The target is carbon monoxide dehydrogenase subunit G from Metallosphaera.

Target sequence: MSKIGGVEKVRDNDKAMTFLSDYRNLLECIPGVRRMESGRFVVEASIGPMRVELSGEVKEHKVTGRQVTNLMEVLGPGLTLVIKTIVEVGDNELNWSADYDISGALAKALQNTIGREAERVSRQIISCTVSKINAK

Starting minibinder sequence: PSPSEYRRMIRRLLEAARDEGDEEDRELLVRFARRLFRRFARRFMGLDEEELEREFERLKRRFMGQ

Modelled complex:
Amino acid sequence: MSKIGGVEKVRDNDKAMTFLSDYRNLLECIPGVRRMESGRFVVEASIGPMRVELSGEVKEHKVTGRQVTNLMEVLGPGLTLVIKTIVEVGDNELNWSADYDISGALAKALQNTIGREAERVSRQIISCTVSKINAK
Amino acid sequence: PSPSEYRRMIRRLLEAARDEGDEEDRELLVRFARRLFRRFARRFMGLDEEELEREFERLKRRFMGQ
């Protein structure tokens, strides 16, 4: 299990909470995402030089006070990725963390490559999210 | 990616397939390695389909111990 996180600046705490409360806004920030319906989605992702189609599902999206918890499962050939993301909004900041559990035969064989891509994608989702929250 | 990066990934997949006890997982790993090798071969070697398959089977024998 791998963990990443950070602190991002947001201009408007209420807008941040409104944006994050709707999991569809997070899904729209997934690079390569397609066919989003009822928490299910398809994403084209990179494993090294290869483009692979993955299918995902939001298992949980919960808002408690100023904290948002999201749980996603992403499946592909020989690959299962479970991602738990926690975001807390405070005093013009987003404090976020994401835990990954990557399993399956392909994942085991190419663990470092897939792990790096998962981290890169997660940081892109956060960057997209912050940009949209801070847009006028 | 460089030729050496492709070769490294293909090697890792084939060695993982060699060591995999589950037939479905082993076949999956070989299929992914073949896809990678075809991309590598088309980009760097100019092989036709028949040559490409012969070369991939040679790599399979080398790394999977056949």

Every structure and binding outcome described here is a computational prediction, not a measurement.

Q: If the binder carried Tyr6Gln, Met9Arg and Arg12Leu, would its predicted binding get stronger?

A: No, it would weaken sharply. In the starting design's first helix, Tyr6 rests against the target's Pro49, Met9 reaches the target's Gly48, Pro49 and Leu110, and Arg12 grazes its Ala109. The mutant cannot be placed reliably on the target. Bringing polar and charged groups to this nonpolar patch is a plausible cause, though no single mutation can be blamed. The starting design remains the incumbent, the best so far.

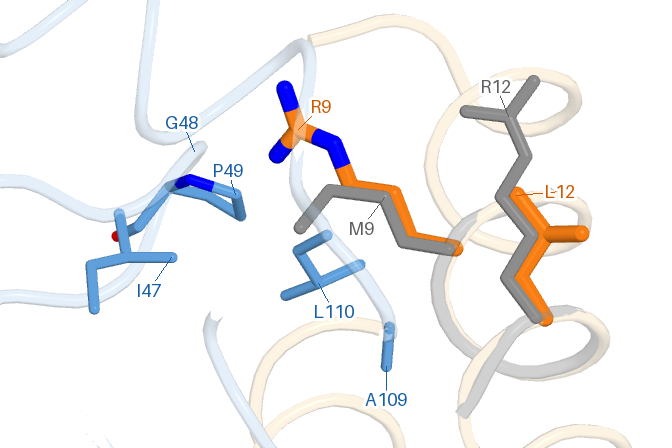
Met9Arg and Arg12Leu are laid onto the earlier design's pose near the target's Gly48, Pro49, Ala109 and Leu110, with old side chains gray, new ones orange and target residues blue. These views use one predicted model apiece and draw its polar contacts as dashes; some don't hold up in repeat predictions, and the text doesn't count them.

Q: Suppose someone swapped in Arg12Val, Leu29Tyr and Arg35Ile. Would that be a predicted upgrade for binding?

A: No, a large downgrade. Arg12 only skims the target's Ala109, but in the binder's second helix Leu29 meets the target's Ala105 and Leu106, and Arg35 lies along its Met50. Again no trustworthy binding arrangement emerges. Tyrosine may be too bulky for the space leucine fills, although the other mutations could also contribute.

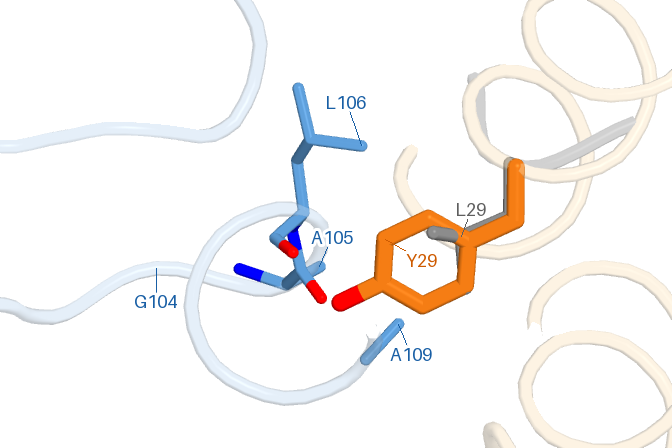
Leu29Tyr is laid onto the earlier design's pose beside the target's Ala105 and Leu106.

Q: Would the Asp25Met, Leu28Lys, Arg39Phe mutant be a stronger or a weaker candidate for binding?

A: Much weaker, by prediction. All three sit in the second helix. Met25 keeps aspartate's contact with the target's Ala105 and adds Gly78, and Phe39 meets the target's Met50 as arginine did, but Lys28 gives up leucine's hold on the target's Pro77. Elsewhere, the binder gains contacts with Ala109 and Leu110, while its Pro1 and Met9 leave Pro49 and its Leu36 leaves Met50. This suggests a shift away from the target's Pro49 loop that the gains do not repay.

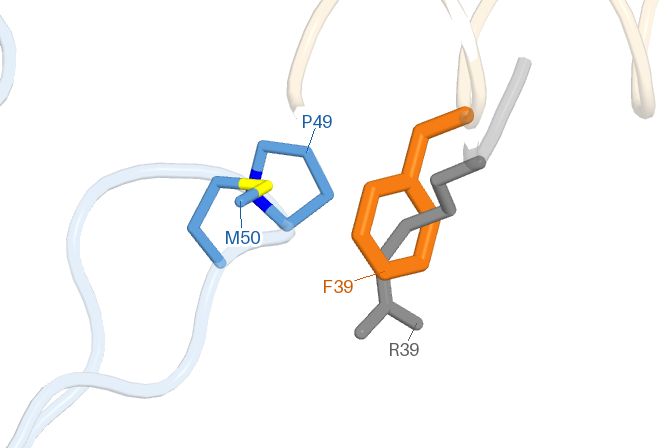
Arg39Phe is shown with the target's Pro49 and Met50.

Q: Does Pro1Lys improve predicted binding to the target?

A: No, it's roughly neutral. Proline at the binder's N-terminal tip touches the target's Pro49, and lysine reaches Gly48 as well. An extra contact from a chain end, which is often mobile, seems to be worth little. The incumbent keeps Pro1.

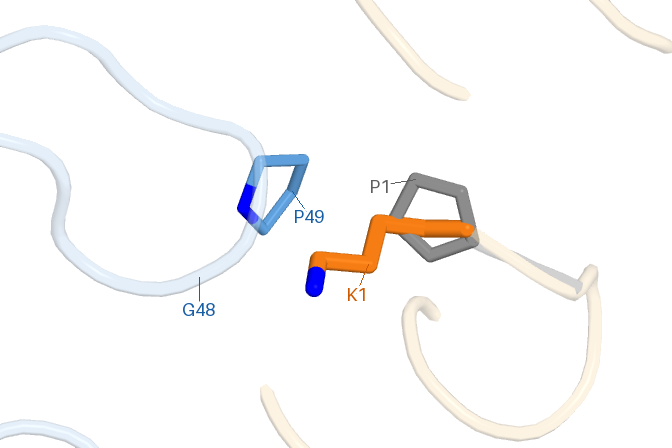
Pro1Lys appears next to the target's Gly48 and Pro49.

Q: Is Glu49Pro something I'd regret ordering, binding-wise?

A: Not really; predicted binding is about unchanged. The binder's position 49 lies in its third helix and makes no lasting contact with the target as either residue. Proline can disrupt a helix, but no binding penalty shows here. The mutation is not kept.

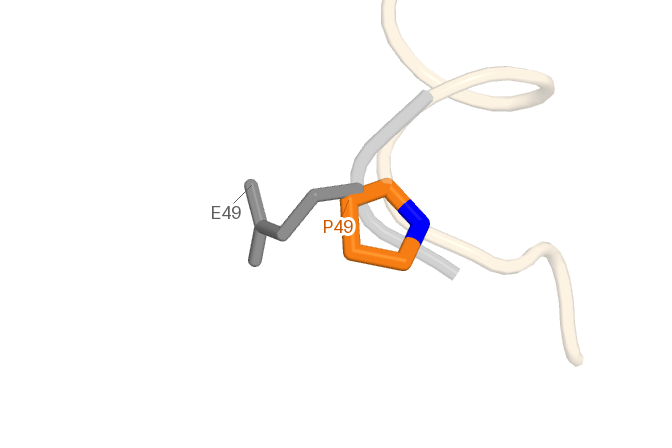
Glu49Pro is shown, with no target residue close enough to draw.

Q: Briefly: Arg39Met and binding?

A: It improves predicted binding, and this mutant becomes the incumbent. In the second helix, Arg39 lay against the target's Met50, whereas Met39 settles against Pro49. The binder's Phe32 also picks up the target's Pro77. Methionine is long and flexible like arginine but has no charge, which probably suits this nonpolar loop better. With only one mutation present, the gain belongs to it.

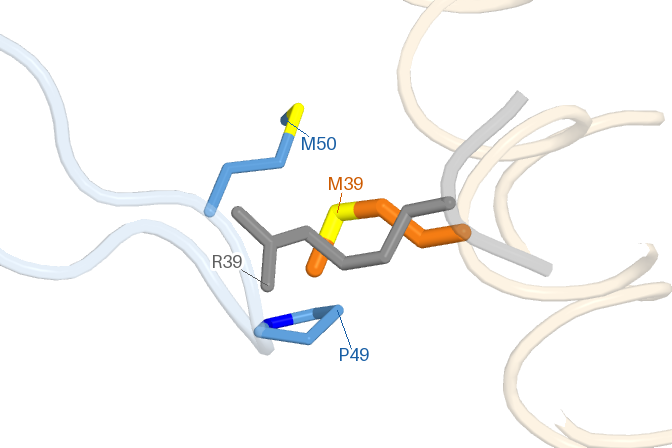
Arg39Met is shown beside the target's Pro49 and Met50.

Q: If the binder also carried Pro1Tyr, would its predicted binding get stronger?

A: No, it would stay about the same. Tyrosine extends the tip's contact from the target's Pro49 to Gly48, and the binder's Met39 now reaches the target's Met50 too. As with lysine, covering more of the loop from this position is not enough. The incumbent is unchanged.

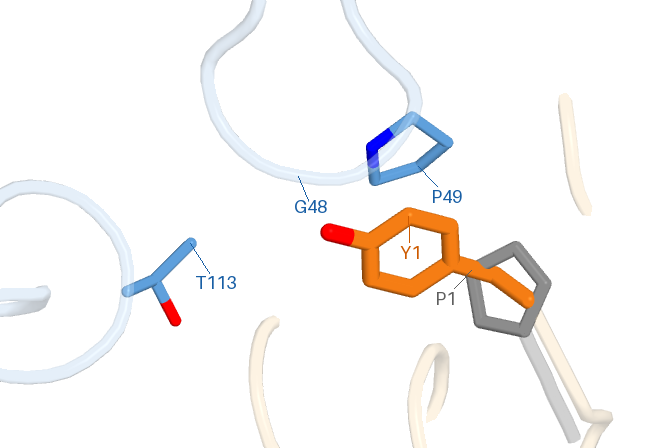
Pro1Tyr appears with the target's Gly48, Pro49 and Thr113.

Q: Suppose someone swapped in Ala16Leu, Leu28Phe and Leu36Arg. Would that be a predicted upgrade?

A: No, a severe downgrade. In the incumbent, Ala16 in the first helix faces the target's Ala109. In the second, Leu28 meets the target's Pro77, and Leu36 its Pro49 and Met50. The mutant has no dependable docked structure. All three side chains grow, and one brings a charge to a nonpolar surface, so crowding and charge burial are both possible explanations.

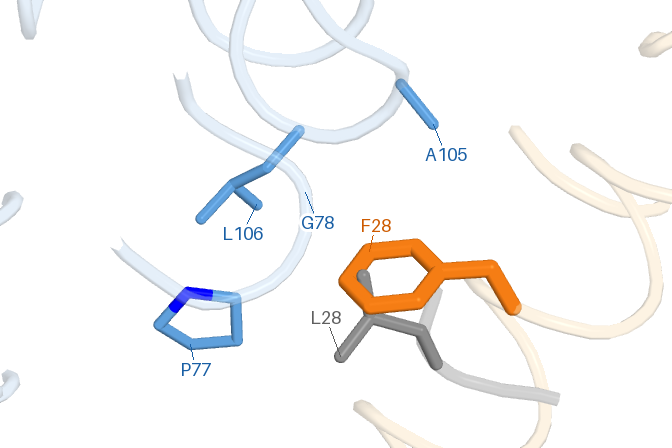
Leu28Phe is shown with the target's Pro77, Gly78, Ala105 and Leu106.

Q: Would the Leu13Met, Phe32His, Leu36Ile mutant be a stronger or a weaker candidate?

A: Far weaker, the prediction suggests. Met13 preserves the first helix's contact with the target's Leu110. His32 retains the target's Met50 and Leu106 but loses Pro77, and Ile36 retains Met50 but loses Pro49. The binder's Leu28 does gain the target's Gly78. A smaller, more polar ring and a differently branched side chain probably fit the nonpolar middle of the interface less well, though their effects cannot be separated.

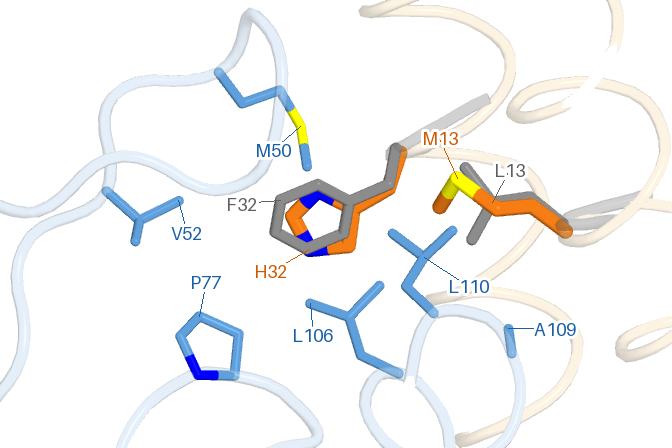
Phe32His and Leu13Met are shown among the target's Met50, Val52, Pro77, Leu106, Ala109 and Leu110.

Q: Does combining Pro1Tyr, Arg12Gln and Phe63Ile improve predicted binding?

A: Yes, and all three mutations join Met39 in the new incumbent. Tyr1 again covers the target's Gly48 and Pro49, and the binder's Met39 again adds Met50. Where Arg12 only brushed the target's Ala109 and Leu110, Gln12 sits firmly against Leu110. Position 63, in the third helix, stays off the target. Since Pro1Tyr alone was neutral, the gain seems to need at least one of the other two. An uncharged side chain beside Leu110 is an appealing explanation, but Arg12Gln is not tested alone.

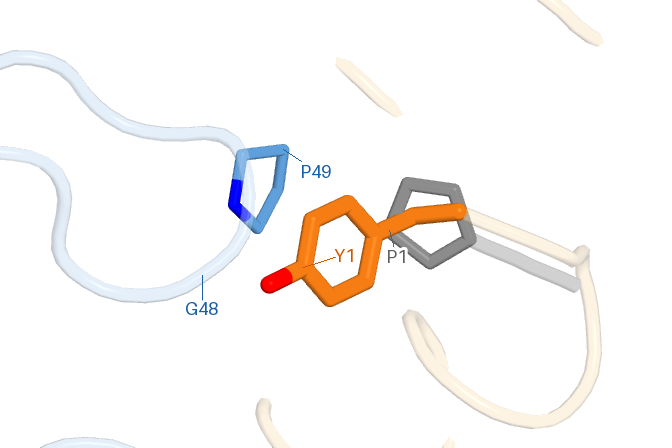
Pro1Tyr is shown against the target's Gly48 and Pro49.

Q: Would I regret ordering Tyr1Glu, Gln12Phe and Met39Trp together, binding-wise?

A: Probably; predicted binding gets worse. Glu1 only grazes the target's Gly48 and Pro49, Phe12 trades firm contact with Leu110 for light touches there and at Ala109, and Trp39 keeps Pro49 but loses Met50. The binder's Met9 also leaves the target's Pro49. New contacts with the target's Thr113, Leu106 and Val52 apparently do not compensate. Large rings may seat less easily here than the flexible side chains they replace.

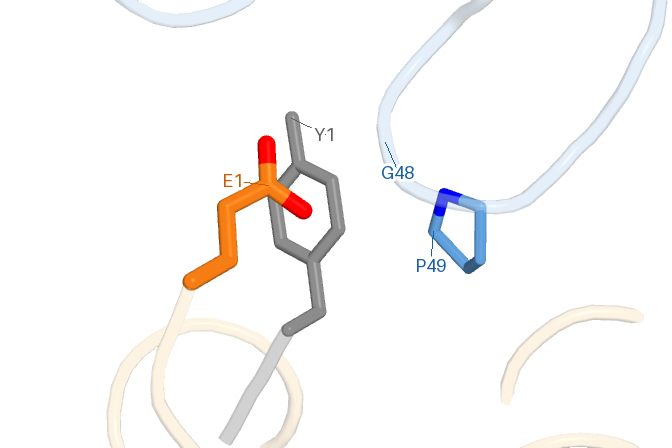
Tyr1Glu appears near the target's Gly48 and Pro49.

Q: Briefly: Pro3Ala, Leu52Gln and Gln66Glu, and binding?

A: No real effect is predicted. These binder positions lie in the first helix, the third helix and the C-terminal tail, and none holds on to the target before or after mutation. The incumbent stands.

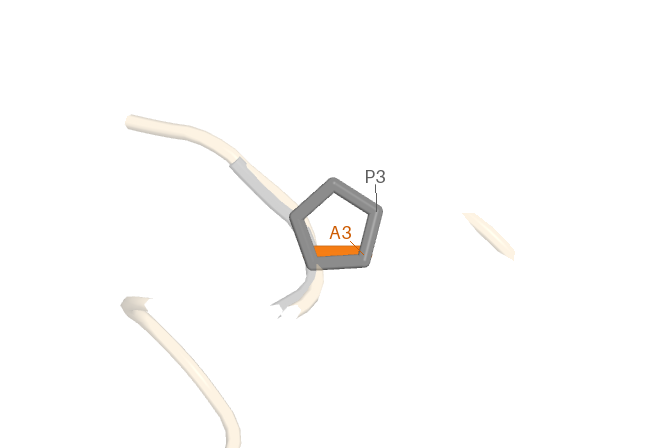
Pro3Ala is shown, with no target residue near enough to appear.

Q: If the binder carried Arg8Lys, would its predicted binding get stronger?

A: No, it would hardly change. Although position 8 is next to Met9 in the first helix, neither arginine nor lysine engages the target consistently. The swap also preserves the positive charge. It is not adopted.

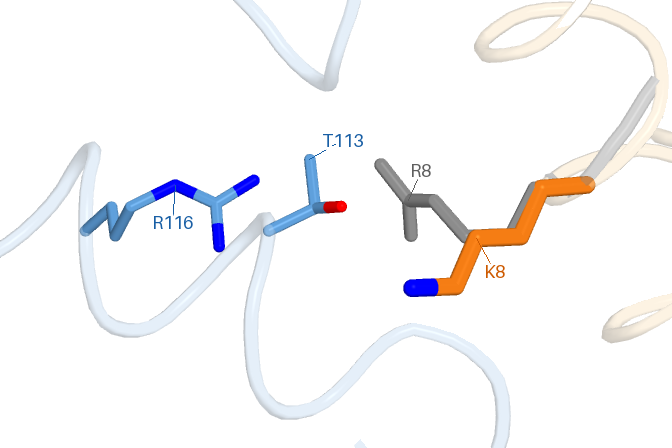
Arg8Lys is shown with the target's Thr113 and Arg116.

Q: Suppose someone swapped in Tyr1Val, Met9Phe and Arg35Met. Would that be a predicted upgrade?

A: No, a downgrade. Val1 keeps the target's Pro49 but loses Gly48. Phe9 retains methionine's contacts and adds the target's Thr113. Met35 still lies along the target's Met50, but it lacks the hydrogen bond that the incumbent's Arg35 makes to the backbone of the target's Arg51. The binder's Met39 also loses Met50. Methionine's side chain cannot donate a hydrogen bond, which may account for part of the decline.

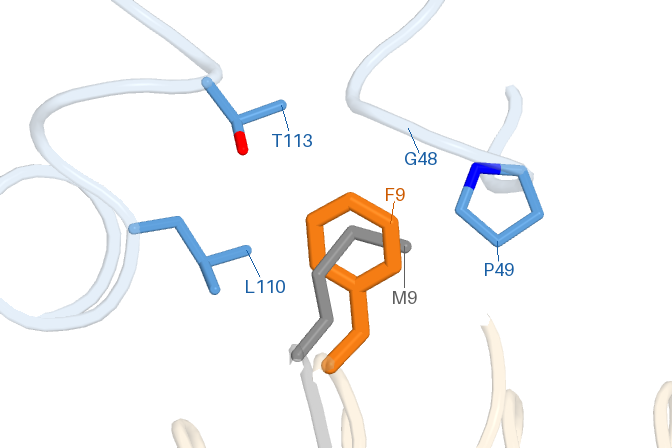
Met9Phe is shown among the target's Gly48, Pro49, Leu110 and Thr113.

Q: Would the Arg8Gln mutant be a stronger or a weaker candidate?

A: Neither; it seems equivalent in the prediction. Glutamine removes the positive charge and, like arginine, forms no persistent contact with the target. That charge appears to matter little, and the incumbent stays.

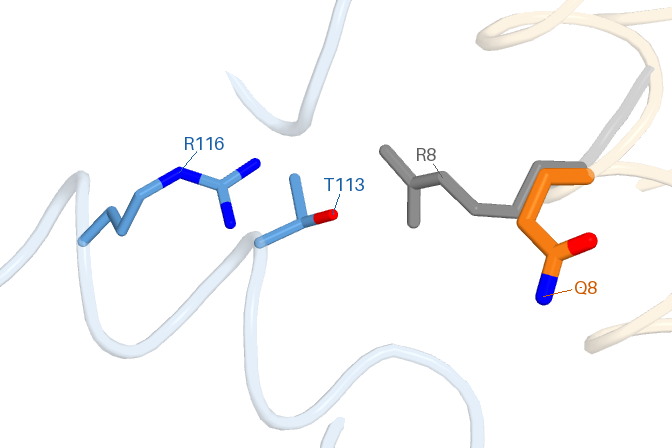
Arg8Gln appears with the target's Thr113 and Arg116.

Q: Does Arg8Asn improve predicted binding?

A: No, it's roughly neutral and is not kept. The shorter asparagine also stays clear of the target, so binder position 8 seems to accept polar side chains of varied length and charge.

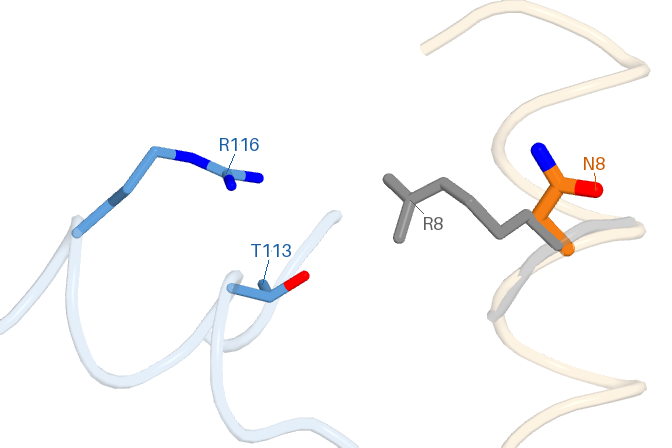
Arg8Asn is drawn alongside the target's Thr113 and Arg116.

Q: Is Met9Leu something I'd regret ordering, binding-wise?

A: Not really; predicted binding holds about level. Methionine nestles against the target's Gly48, Pro49 and Leu110, whereas leucine touches these and Thr113 only lightly. The looser contacts bring no evident penalty, perhaps because the side chain remains nonpolar and similar in size. The incumbent keeps Met9.

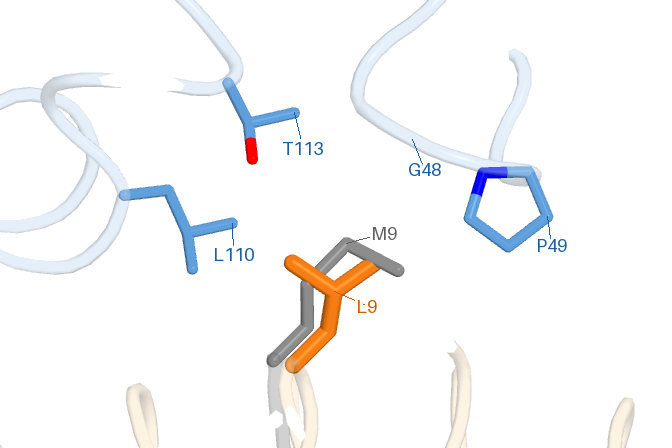
Met9Leu is shown among the target's Gly48, Pro49, Leu110 and Thr113.

Q: Briefly: Tyr6Ile, Phe32Tyr and Arg35Tyr, and binding?

A: Together they impair predicted binding. Ile6 still meets the target's Pro49. Tyr32 keeps the target's Met50, Pro77 and Leu106 and adds a hydrogen bond to Pro77's backbone, while Tyr35 preserves both the Met50 contact and the bond to Arg51's backbone. The contacts do not explain the decline, but they show that an added hydrogen bond need not mean a better design.

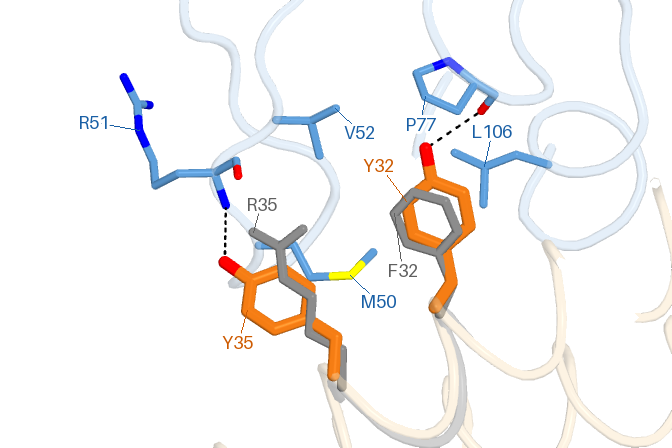
Phe32Tyr and Arg35Tyr are shown with the target's Met50, Arg51, Val52, Pro77 and Leu106.

The best design overall carries Pro1Tyr, Arg12Gln, Arg39Met and Phe63Ile. It is predicted to bind far better than the starting design, and its interface is modelled with confidence.

Final sequence: YSPSEYRRMIRQLLEAARDEGDEEDRELLVRFARRLFRMFARRFMGLDEEELEREFERLKRRIMGQ

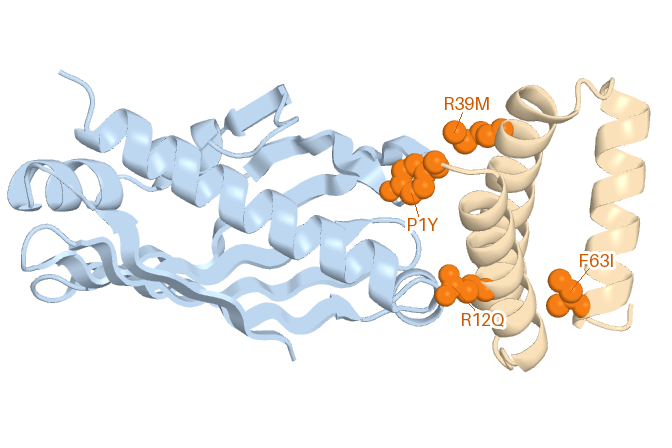
The whole final complex shows the target in pale blue and the binder in pale orange, with side chains that differ from the start as orange spheres.

For this target, the predictions favor a largely nonpolar face built from two binder helices. The target's Gly48, Pro49 and Met50 are covered by the binder's Tyr1, Tyr6, Met9, Leu36 and Met39. Flexible, uncharged methionine at 39 is the one individually demonstrated gain, while position 9 accepts methionine or leucine.

The binder's Phe32 bridges the target's Met50, Pro77 and Leu106, with Leu28 also on Pro77. Along the target's helix, binder Asp25 and Leu29 meet Ala105, and small Ala16 faces Ala109. Binder Leu13 and uncharged Gln12 meet the target's Leu110 just beyond. The binder's Arg35 supplies a hydrogen bond to the target's Arg51 backbone.

The predictions disfavor designs that put charge at binder positions 9, 28 or 36, add bulk at 16, 28 or 29, or replace Phe32 with a more polar ring, although each warning rests on combined mutations. They show little to gain from changing position 1 alone, or from the swaps tried at positions 3, 8, 49, 52 and 66, which lie off the interface.